Redesigning a three-helix minibinder against a C39 peptidase domain

The target was a Peptidase C39 domain-containing protein from Verrucomicrobiae, and the sequence modelled here may be only one domain of it. The C39 family is best known for cysteine peptidases that trim leader peptides from bacteriocins. No laboratory measurements entered this work: the structures, and every judgement about binding, are computational predictions.

Target sequence: MAASPSREAPNPQAVAANQLTVAGNACGPTALLNSFRFGTKNWQRASLALGGENDKQRIQTIIRRYGMRPSNHINGRARWSKKGVNIADLEDIANEMTVGQALPIVRQDVLFLKQGESQEKLLKRVHYQLNTSLAKGLPPVLSIRRYAKRGKGGEWIVLDAHFVTLTSIPRKLEKGARSFPVTYVDPWGGKTCQGSIGIPARAILSDAPVTSPCLEAVFPQASVGRKLARPGEPTALTLAAMLGRW

The binder was a minibinder of 93 residues, built from three helices.

Starting binder sequence: DPFLPAARTLRRFKRSLGLSTSEYYYLNSMVIDALMEIDDDDDDDDDDADARFLASVLRYVLGNVFGLGVSRSELRAIASDVLRAFKRAKRAE

Predicted complex (target, then binder):
Amino acid sequence: MAASPSREAPNPQAVAANQLTVAGNACGPTALLNSFRFGTKNWQRASLALGGENDKQRIQTIIRRYGMRPSNHINGRARWSKKGVNIADLEDIANEMTVGQALPIVRQDVLFLKQGESQEKLLKRVHYQLNTSLAKGLPPVLSIRRYAKRGKGGEWIVLDAHFVTLTSIPRKLEKGARSFPVTYVDPWGGKTCQGSIGIPARAILSDAPVTSPCLEAVFPQASVGRKLARPGEPTALTLAAMLGRW
Amino acid sequence: DPFLPAARTLRRFKRSLGLSTSEYYYLNSMVIDALMEIDDDDDDDDDDADARFLASVLRYVLGNVFGLGVSRSELRAIASDVLRAFKRAKRAE
Repeated sequence: MAASPSREAPNPQAVAANQLTVAGNACGPTALLNSFRFGTKNWQRASLALGGENDKQRIQTIIRRYGMRPSNHINGRARWSKKGVNIADLEDIANEMTVGQALPIVRQDVLFLKQGESQEKLLKRVHYQLNTSLAKGLPPVLSIRRYAKRGKGGEWIVLDAHFVTLTSIPRKLEKGARSFPVTYVDPWGGKTCQGSIGIPARAILSDAPVTSPCLEAVFPQASVGRKLARPGEPTALTLAAMLGRW
Repeated sequence: DPFLPAARTLRRFKRSLGLSTSEYYYLNSMVIDALMEIDDDDDDDDDDADARFLASVLRYVLGNVFGLGVSRSELRAIASDVLRAFKRAKRAE
């Protein structure tokens, strides 16, 4: 949109890495590579320290060198598994990749409602945290999760999870706004994509009249969990967490 | 769908632990991901090892992410009940 100034990733000319050169469970490592690669030169240097002749080798290096270490959070497991990597382990990977690079600590945050937080406050918090991470030179990684409402009585069940790297949002959240547009790179295919993040227009992950606990990621190009939905099931793609600096 | 009975079992613990809707659905997603990993493991894992893994996931989310003090024995009890519901539903398929 030409009407509002945007906050862009520092290195918008970078070419996104594609997880499909490696594996379907490599979205975390690949999104992290993209976060550094689209960041300032200092973050790019951390990605270059991986070496490698191509992105397949770089993603494999992240997995072998850092992903195969024991989790600090889940006992008895490596950080990377058949189901990929969780956000806490990805945080540890990110901070270990930067050892010796004079880079600040990367942090995770859960983007569901906190105690006493309204949906409107959550939208403001999410916009602030994402915009700040971009402004500080580190494109944030987003954790997105697709749910379906399943069974008699309607229990929401997660179908699958994915990571993407945010590259653009508006600098300001307009007064009264219930959503904002975003640009992100998707490690599934190494593609630049468009979408929006907003307050859900309908109850998701809740039983009415209870307020939905999260924002919706309206990412029409994201296919995560889509094939696992059954015909007729309501689904929602949620913004679950971030990794960045704010 | 074996994830549905597991989720319904976990919902009973939502009440006893006093979790908000937000906390429940974040926990729910981490538990279901763990069950998918248990289900995808092609082997010889025993129920005791699976329960310990699931209890570790519960400890991380409830303790580290939400800051709740839940005893190791209660975490294990929750994990065991959820896993039992999941495996019972899998056998019925």

The site on the target combined a strand surface with the loops around it. The strands offered greasy and aromatic side chains, among them V110, Y147, W156, I157, V158, L159 and A161. The charges around them were mostly positive, from R77, K82, K83, R145, R150 and R230, with E155 as an acidic exception. In the starting model, the binder's first helix lay near E155 and K152. Its second helix crossed the strands, running from L113, V210 and P213 at one end to R77 and K83 at the other. Its third helix covered H73, I74 and N75. In what follows, each variant is compared with the template, meaning the best-ranked design at that point.

1. The first variant carried A7D/S22L/Y24P. In the template, A7 on helix 1 rested against the target's E155. On helix 2, the S22 side chain hydrogen-bonded to the backbone of L113, and Y24 hydrogen-bonded to E155. The variant ranked far lower, so the template was unchanged. It could not be placed reliably on the target, which leaves no new contacts to interpret. A plausible contributor is proline, which disrupts helices when it falls within one, but the three substitutions were not separated.

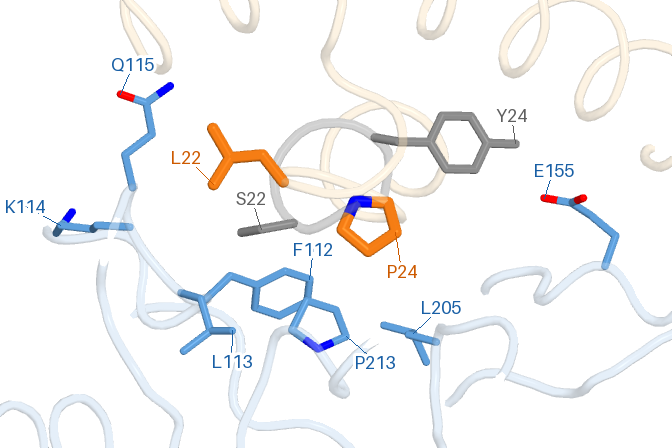
Close-up of S22L and Y24P, with the variant laid onto the earlier design's pose, near target residues L113, E155, L205 and P213; the old side chains are gray, the new ones orange and the target's residues blue. In every panel, a dashed line is a polar contact in that particular model; only those that persist from model to model count as bonds in the text.

2. Next came L4I/R8Y/M36L. Binder L4 sat against target E155, the R8 side chain hydrogen-bonded to the backbone of K152, and M36 on helix 2 covered K83 and L159. This variant was predicted to diminish binding, and the template stayed in place. I4 now leaned on R150 instead of E155, Y8 hydrogen-bonded to the backbone of G153, and L36 kept K83 but lost L159. The loss at L159 may reflect leucine's shorter reach compared with methionine, though the drop cannot be assigned to any one change.

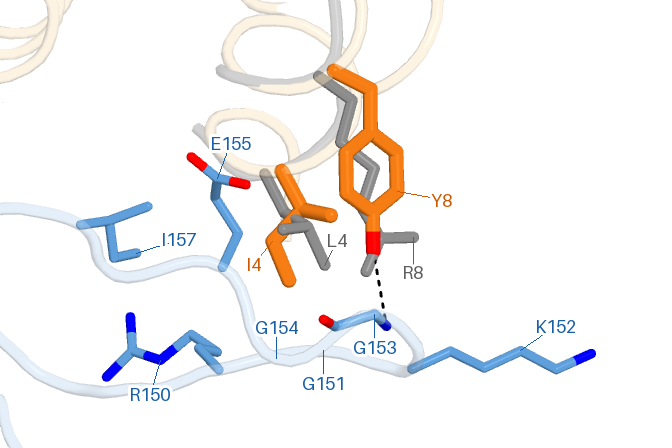
Close-up of L4I and R8Y near target residues R150, K152, G153 and E155.

3. The third variant, R8G/S56L/Y60Q, altered both outer helices. R8 held the backbone of K152. On helix 3, S56 touched I74 and hydrogen-bonded to the backbone of N75, while Y60 covered H73, I74 and A88 and hydrogen-bonded to Q108. Predicted binding fell sharply, and the substitutions were not kept. G8 had no lasting contact with the target, L56 touched I74 and N75 without the hydrogen bond, and Q60 reached only H73. New contacts from Y24 and Y25 to E155 did not make up the difference. Glutamine has no aromatic ring, which probably explains the smaller surface covered at position 60.

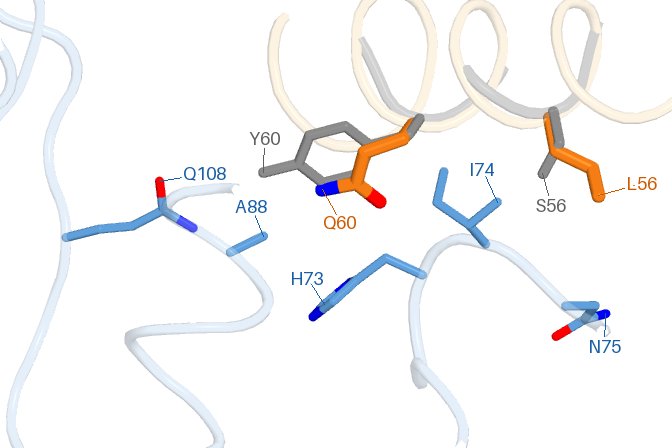
Close-up of S56L and Y60Q near target residues H73, I74, N75, A88 and Q108.

4. Y24I/M30L/F53W followed. Y24 supplied its hydrogen bond to target E155, M30 made only slight contact with N86 and R145, and F53 on helix 3 lay against I74 and R77. The variant ranked far below the template, which was retained. Its position on the target was too uncertain for the new side chains to be read. Isoleucine cannot form the hydrogen bond that Y24 made, which may have contributed, but the effect of the other two substitutions is unknown.

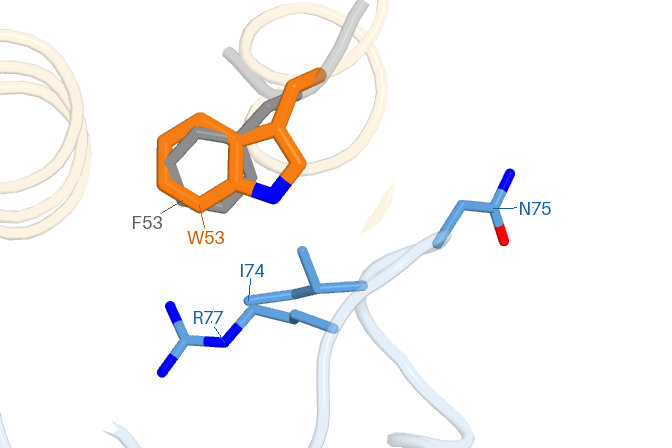
Close-up of F53W near target residues I74, N75 and R77.

5. L4D/R8E/Y25F placed two acids on helix 1 and removed a hydroxyl from helix 2. L4 had rested against target E155, R8 had bonded to the backbone of K152, and Y25 had lain against W156 and L205 while its own backbone hydrogen-bonded to Y147. A large predicted loss of binding resulted, and the template did not change. The model gave no dependable placement, so individual contacts cannot be compared. New negative charge close to E155 would be expected to repel it, a likely part of the problem.

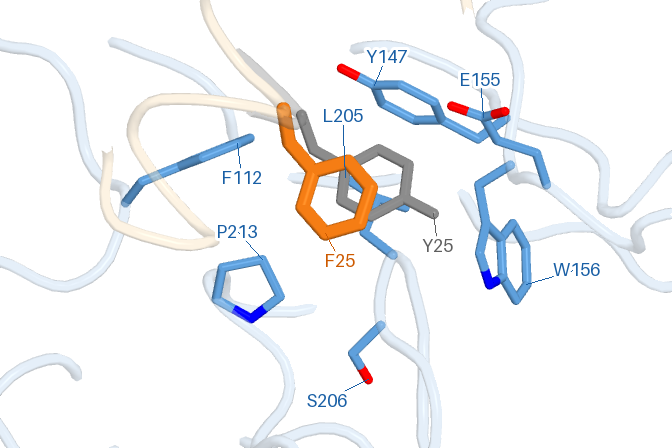
Close-up of Y25F near target residues F112, Y147, W156, L205 and P213.

6. Two helix 2 substitutions, T21M/N28L, came next. T21 sat against target V210 and P213, and N28 lightly touched Y147, E155, W156 and V158. The pair ranked lower than the template and was dropped. M21 only grazed L205 and P213, L28 made similarly light contacts along the strands, and nearby S29 lost its contact with Y147. The longer methionine may have fitted this end of the helix less well than threonine, but these modest shifts do not fully account for the result.

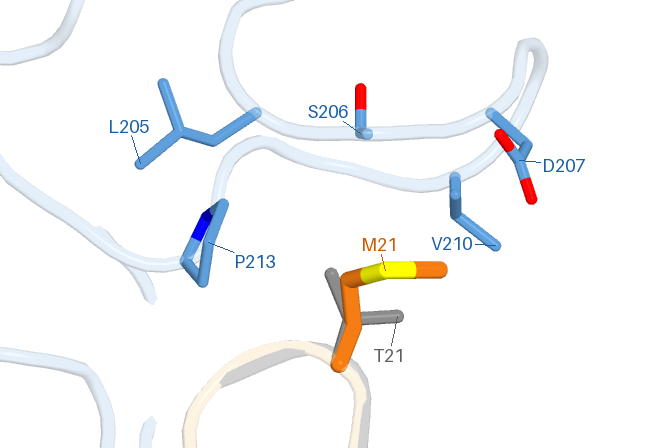
Close-up of T21M near target residues L205, V210 and P213.

7. R11E/Y25I/E37R reversed two charges. R11 formed a salt bridge with target E155. Y25 covered W156 and L205, with its backbone bonded to Y147. E37 formed a salt bridge with R77, hydrogen-bonded to S81 and lay against K83. The variant was predicted to bind far more weakly, leaving the template as it was, and no trustworthy arrangement emerged at the interface. Charge offers a reasonable inference: E11 would face an acid, and R37 would face R77 and K83.

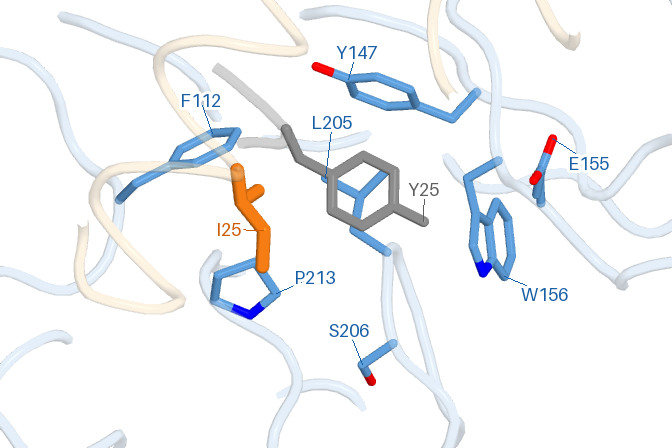
Close-up of Y25I near target residues F112, Y147, W156, L205 and P213.

8. Y25W/E37D kept an aromatic ring at one position and an acid at the other. The starting contacts were those just described: Y25 with target W156, L205 and Y147, and E37 with R77, S81 and K83. Even so, the variant ranked far lower and was not adopted. W25 gained F112 and a hydrogen bond to the backbone of L205, while D37 kept R77 and K83 but lost S81. On helix 1, R8 exchanged the K152 backbone for a salt bridge with E155. Aspartate's shorter side chain may explain the loss of S81, but the contacts as a whole do not explain so large a drop.

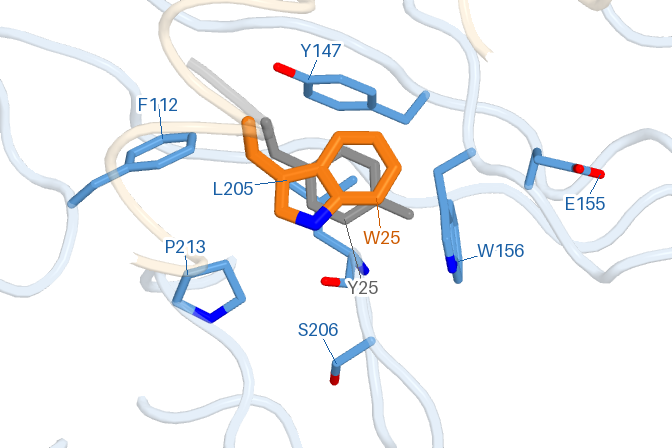
Close-up of Y25W near target residues F112, Y147, W156, L205 and P213.

9. S22A/D40A simplified two positions on helix 2. The S22 side chain bonded to the backbone of target L113 and touched that residue, and D40 made a backbone hydrogen bond to K82. This variant was predicted to boost binding and became the new template, carrying A22 and A40 forward. A22 rested against L113 and P213, whereas A40 had no steady contact in this model. A small nonpolar side chain plausibly suits L113 and P213. The contacts do not show what D40A contributed.

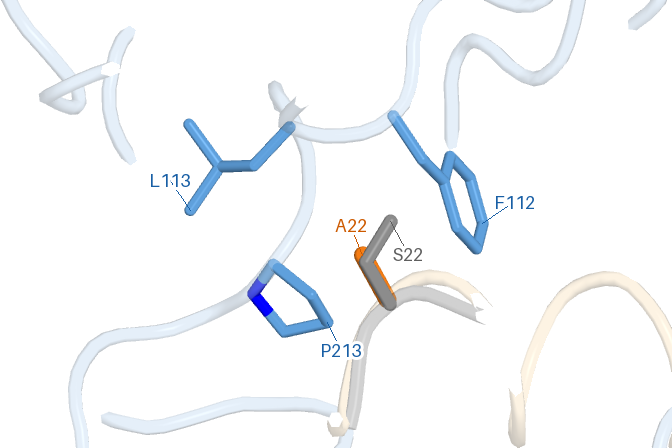
Close-up of S22A near target residues F112, L113 and P213.

10. On the new template, Y25F/E37A was tried. Y25 still covered target W156 and L205, and E37 still served R77, S81 and K83. Predicted binding dropped steeply, so the template was kept. F25 retained W156, L205 and the backbone bond to Y147, and added F112. A37, by contrast, only brushed R77 and K83. Alanine has no charge with which to pair R77, a likely cost, although the missing hydroxyl at position 25 may also have mattered.

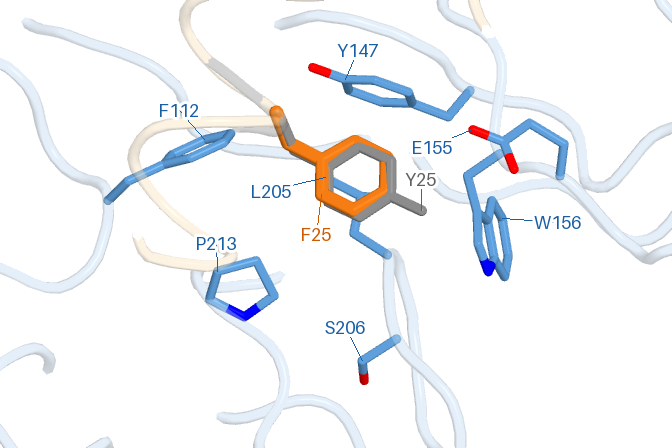
Close-up of Y25F near target residues F112, Y147, W156, L205 and P213.

11. Y25W/I32L/R59M combined the tryptophan at position 25 with two nonpolar substitutions. Y25 had its familiar contacts with target W156, L205 and Y147, I32 lay against I157 and V158, and R59 on helix 3 lightly touched H73. The variant ranked far lower, and nothing was carried forward. W25 again reached F112 and the backbone of L205, L32 kept both of its partners, and M59 made no lasting contact. On helix 1, L4 lost E155 and I157. Tryptophan's bulk may have been poorly tolerated at position 25, but the three changes were not separated.

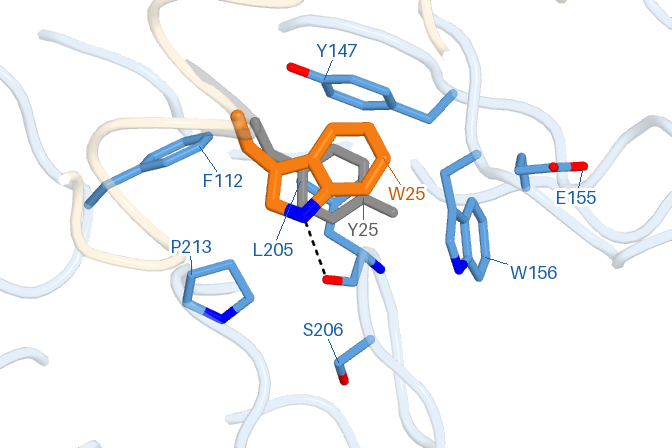
Close-up of Y25W near target residues F112, Y147, W156, L205 and P213.

12. D1E/R11S changed the binder's first residue and a helix 1 arginine. D1 touched target R150 and R230 and formed a salt bridge with R150, while R11 paired with E155. The variant was predicted to diminish binding, and the template remained in use. E1 still touched both arginines, but its salt bridge moved to R230. S11 reached nothing consistently, and R8 lost the backbone of K152. Serine has no charge to offer E155, so the lost pairing is a sensible partial explanation.

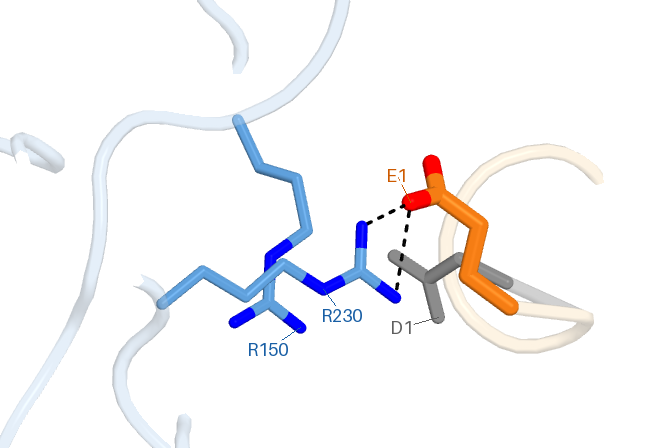
Close-up of D1E near target residues R150 and R230.

13. Y25Q/D33L/F53L changed three positions at once. Y25 covered target W156 and L205, D33 formed a salt bridge with R145, and F53 lay against I74 and R77. The variant ranked higher and became the template, so Q25, L33 and L53 were carried forward. Q25 touched F112, L205 and P213 and bonded to the backbone of L205. L33 lay against R145, V158 and A161, and L53 kept I74. The N28 side chain also gained a bond to the backbone of W156. Leucine's match with nonpolar V158 and A161 may have outweighed the lost salt bridge, but the gain belongs to the set.

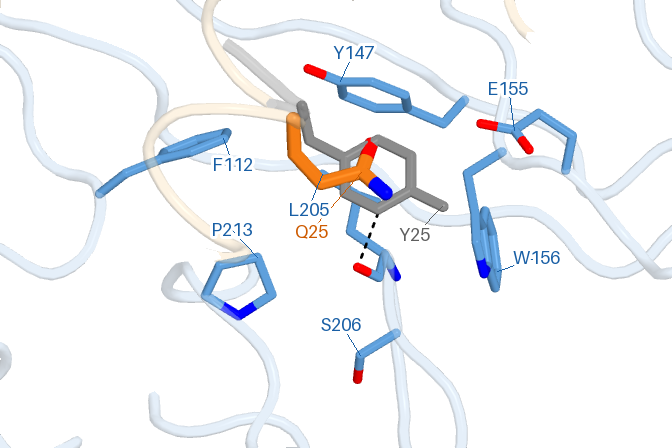
Close-up of Y25Q near target residues F112, Y147, W156, L205 and P213.

14. Y26F/A51V followed. Y26 on helix 2 lay against target V110, F112 and R145, while A51 on helix 3 touched nothing steadily. Predicted binding was essentially unchanged, and the template was kept. F26 held V110 and F112 but gave up R145, and V51 remained clear of the target. The aromatic ring probably supplies most of what position 26 contributes, with the hydroxyl adding little.

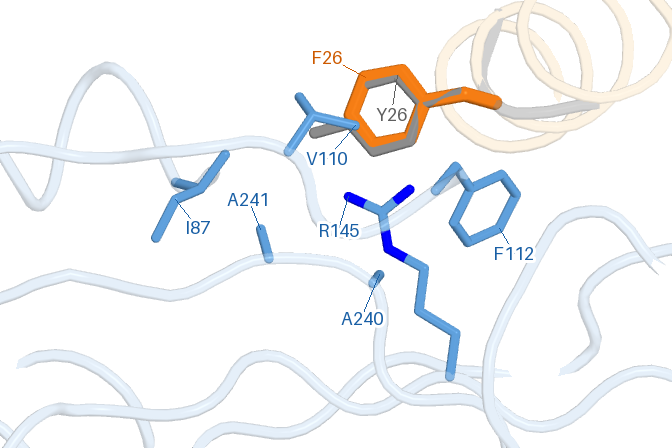
Close-up of Y26F near target residues V110, F112 and R145.

15. R11D/A22Q/E37D altered two charged positions and the alanine at 22. R11 paired with target E155, A22 rested against L113 and P213, and E37 held R77, S81 and K83. The variant ranked lower, and the template was unaltered. D11 found no steady partner, Q22 lost P213, and D37 kept its salt bridge with R77 and its bond to S81. Since position 37 stayed largely engaged, the acid placed near E155 is a more likely source of trouble, though this remains an inference.

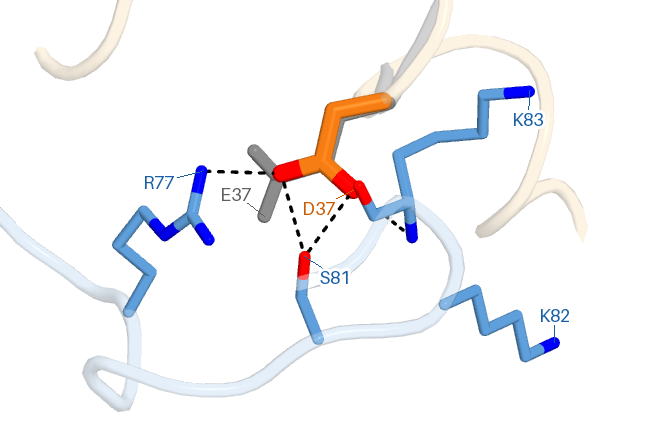
Close-up of E37D near target residues R77, S81, K82 and K83.

16. R8L/T21D/Y26F was tested next. R8 bonded to the backbone of target K152, T21 sat against V210 and P213, and Y26 covered V110, F112 and R145. The variant ranked level with the template, which was not replaced. L8 lay against E155, D21 made only faint contact with V210, and F26 kept V110 and F112. The bond from S29 to R145 disappeared. Ring contacts preserved at position 26 may have helped to hold the prediction steady, although offsetting effects among the three cannot be excluded.

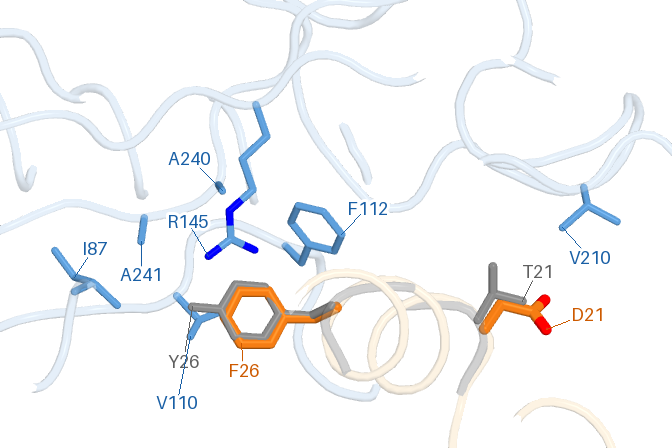
Close-up of T21D and Y26F near target residues V110, F112, R145 and V210.

17. L4H/L53W/S56K touched helices 1 and 3. L4 rested against target E155, L53 against I74, and S56 against I74 and N75, with a hydrogen bond to the backbone of N75. The variant was predicted to bind much more weakly, and the template was retained. The binder moved in the model, and none of the three new side chains kept a steady contact. Contacts from A7, R8 and Y24 were lost as well. Lysine and tryptophan are much larger than the residues they replaced, which may have disturbed helix 3, but the shift cannot be traced to a single substitution.

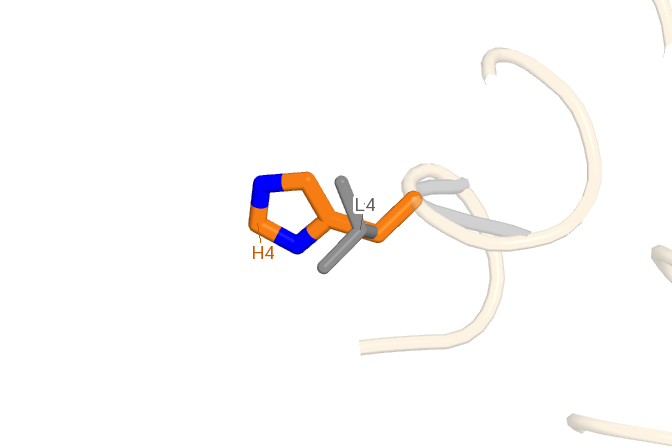
Close-up of L4H, with the old binder laid onto the new pose; no target residue is close enough to be drawn.

The best-ranked design was therefore the variant from paragraph 13, which differs from the starting binder by S22A, Y25Q, D33L, D40A and F53L.

Best design sequence: DPFLPAARTLRRFKRSLGLSTAEYQYLNSMVILALMEIDADDDDDDDDADARLLASVLRYVLGNVFGLGVSRSELRAIASDVLRAFKRAKRAE

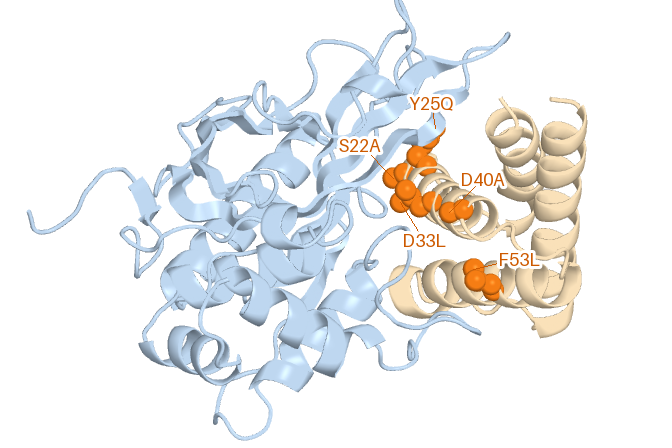
The whole final complex, with the target in pale blue, the binder in pale orange and the side chains that differ from the start shown as orange spheres.

Taken together, the predictions favor a binder whose second helix lays mostly nonpolar side chains across the target's strands. Position 33 appears to suit leucine, beside V158 and A161, and position 22 a small residue such as alanine, beside L113 and P213; leucine and glutamine at 22 both appeared in variants that ranked lower. Position 26 calls for an aromatic ring, with tyrosine and phenylalanine nearly interchangeable. Position 25 is less clear. Glutamine was part of a gain, while phenylalanine, isoleucine and tryptophan appeared only in losing combinations, yet tryptophan made contacts much like glutamine's.

Charge should complement the target locally. An arginine at position 11 pairs with E155, and serine, aspartate and glutamate there all accompanied losses. An acid at position 37 faces R77 and K83; glutamate is the safest choice, since both variants with aspartate ranked lower alongside other changes. Position 8 is more flexible: arginine reaches the backbone of K152, but leucine was tolerated in one combination.

On helix 3, the predictions favor leucine at 53 against I74, a small serine at 56 beside N75, and tyrosine at 60 near H73, A88 and Q108. What to avoid is extra acid near E155, positive charge facing R77 and K83, and bulky replacements at 53 or 56. Most of these substitutions were tested in groups, so they are best treated as leads to be checked one at a time.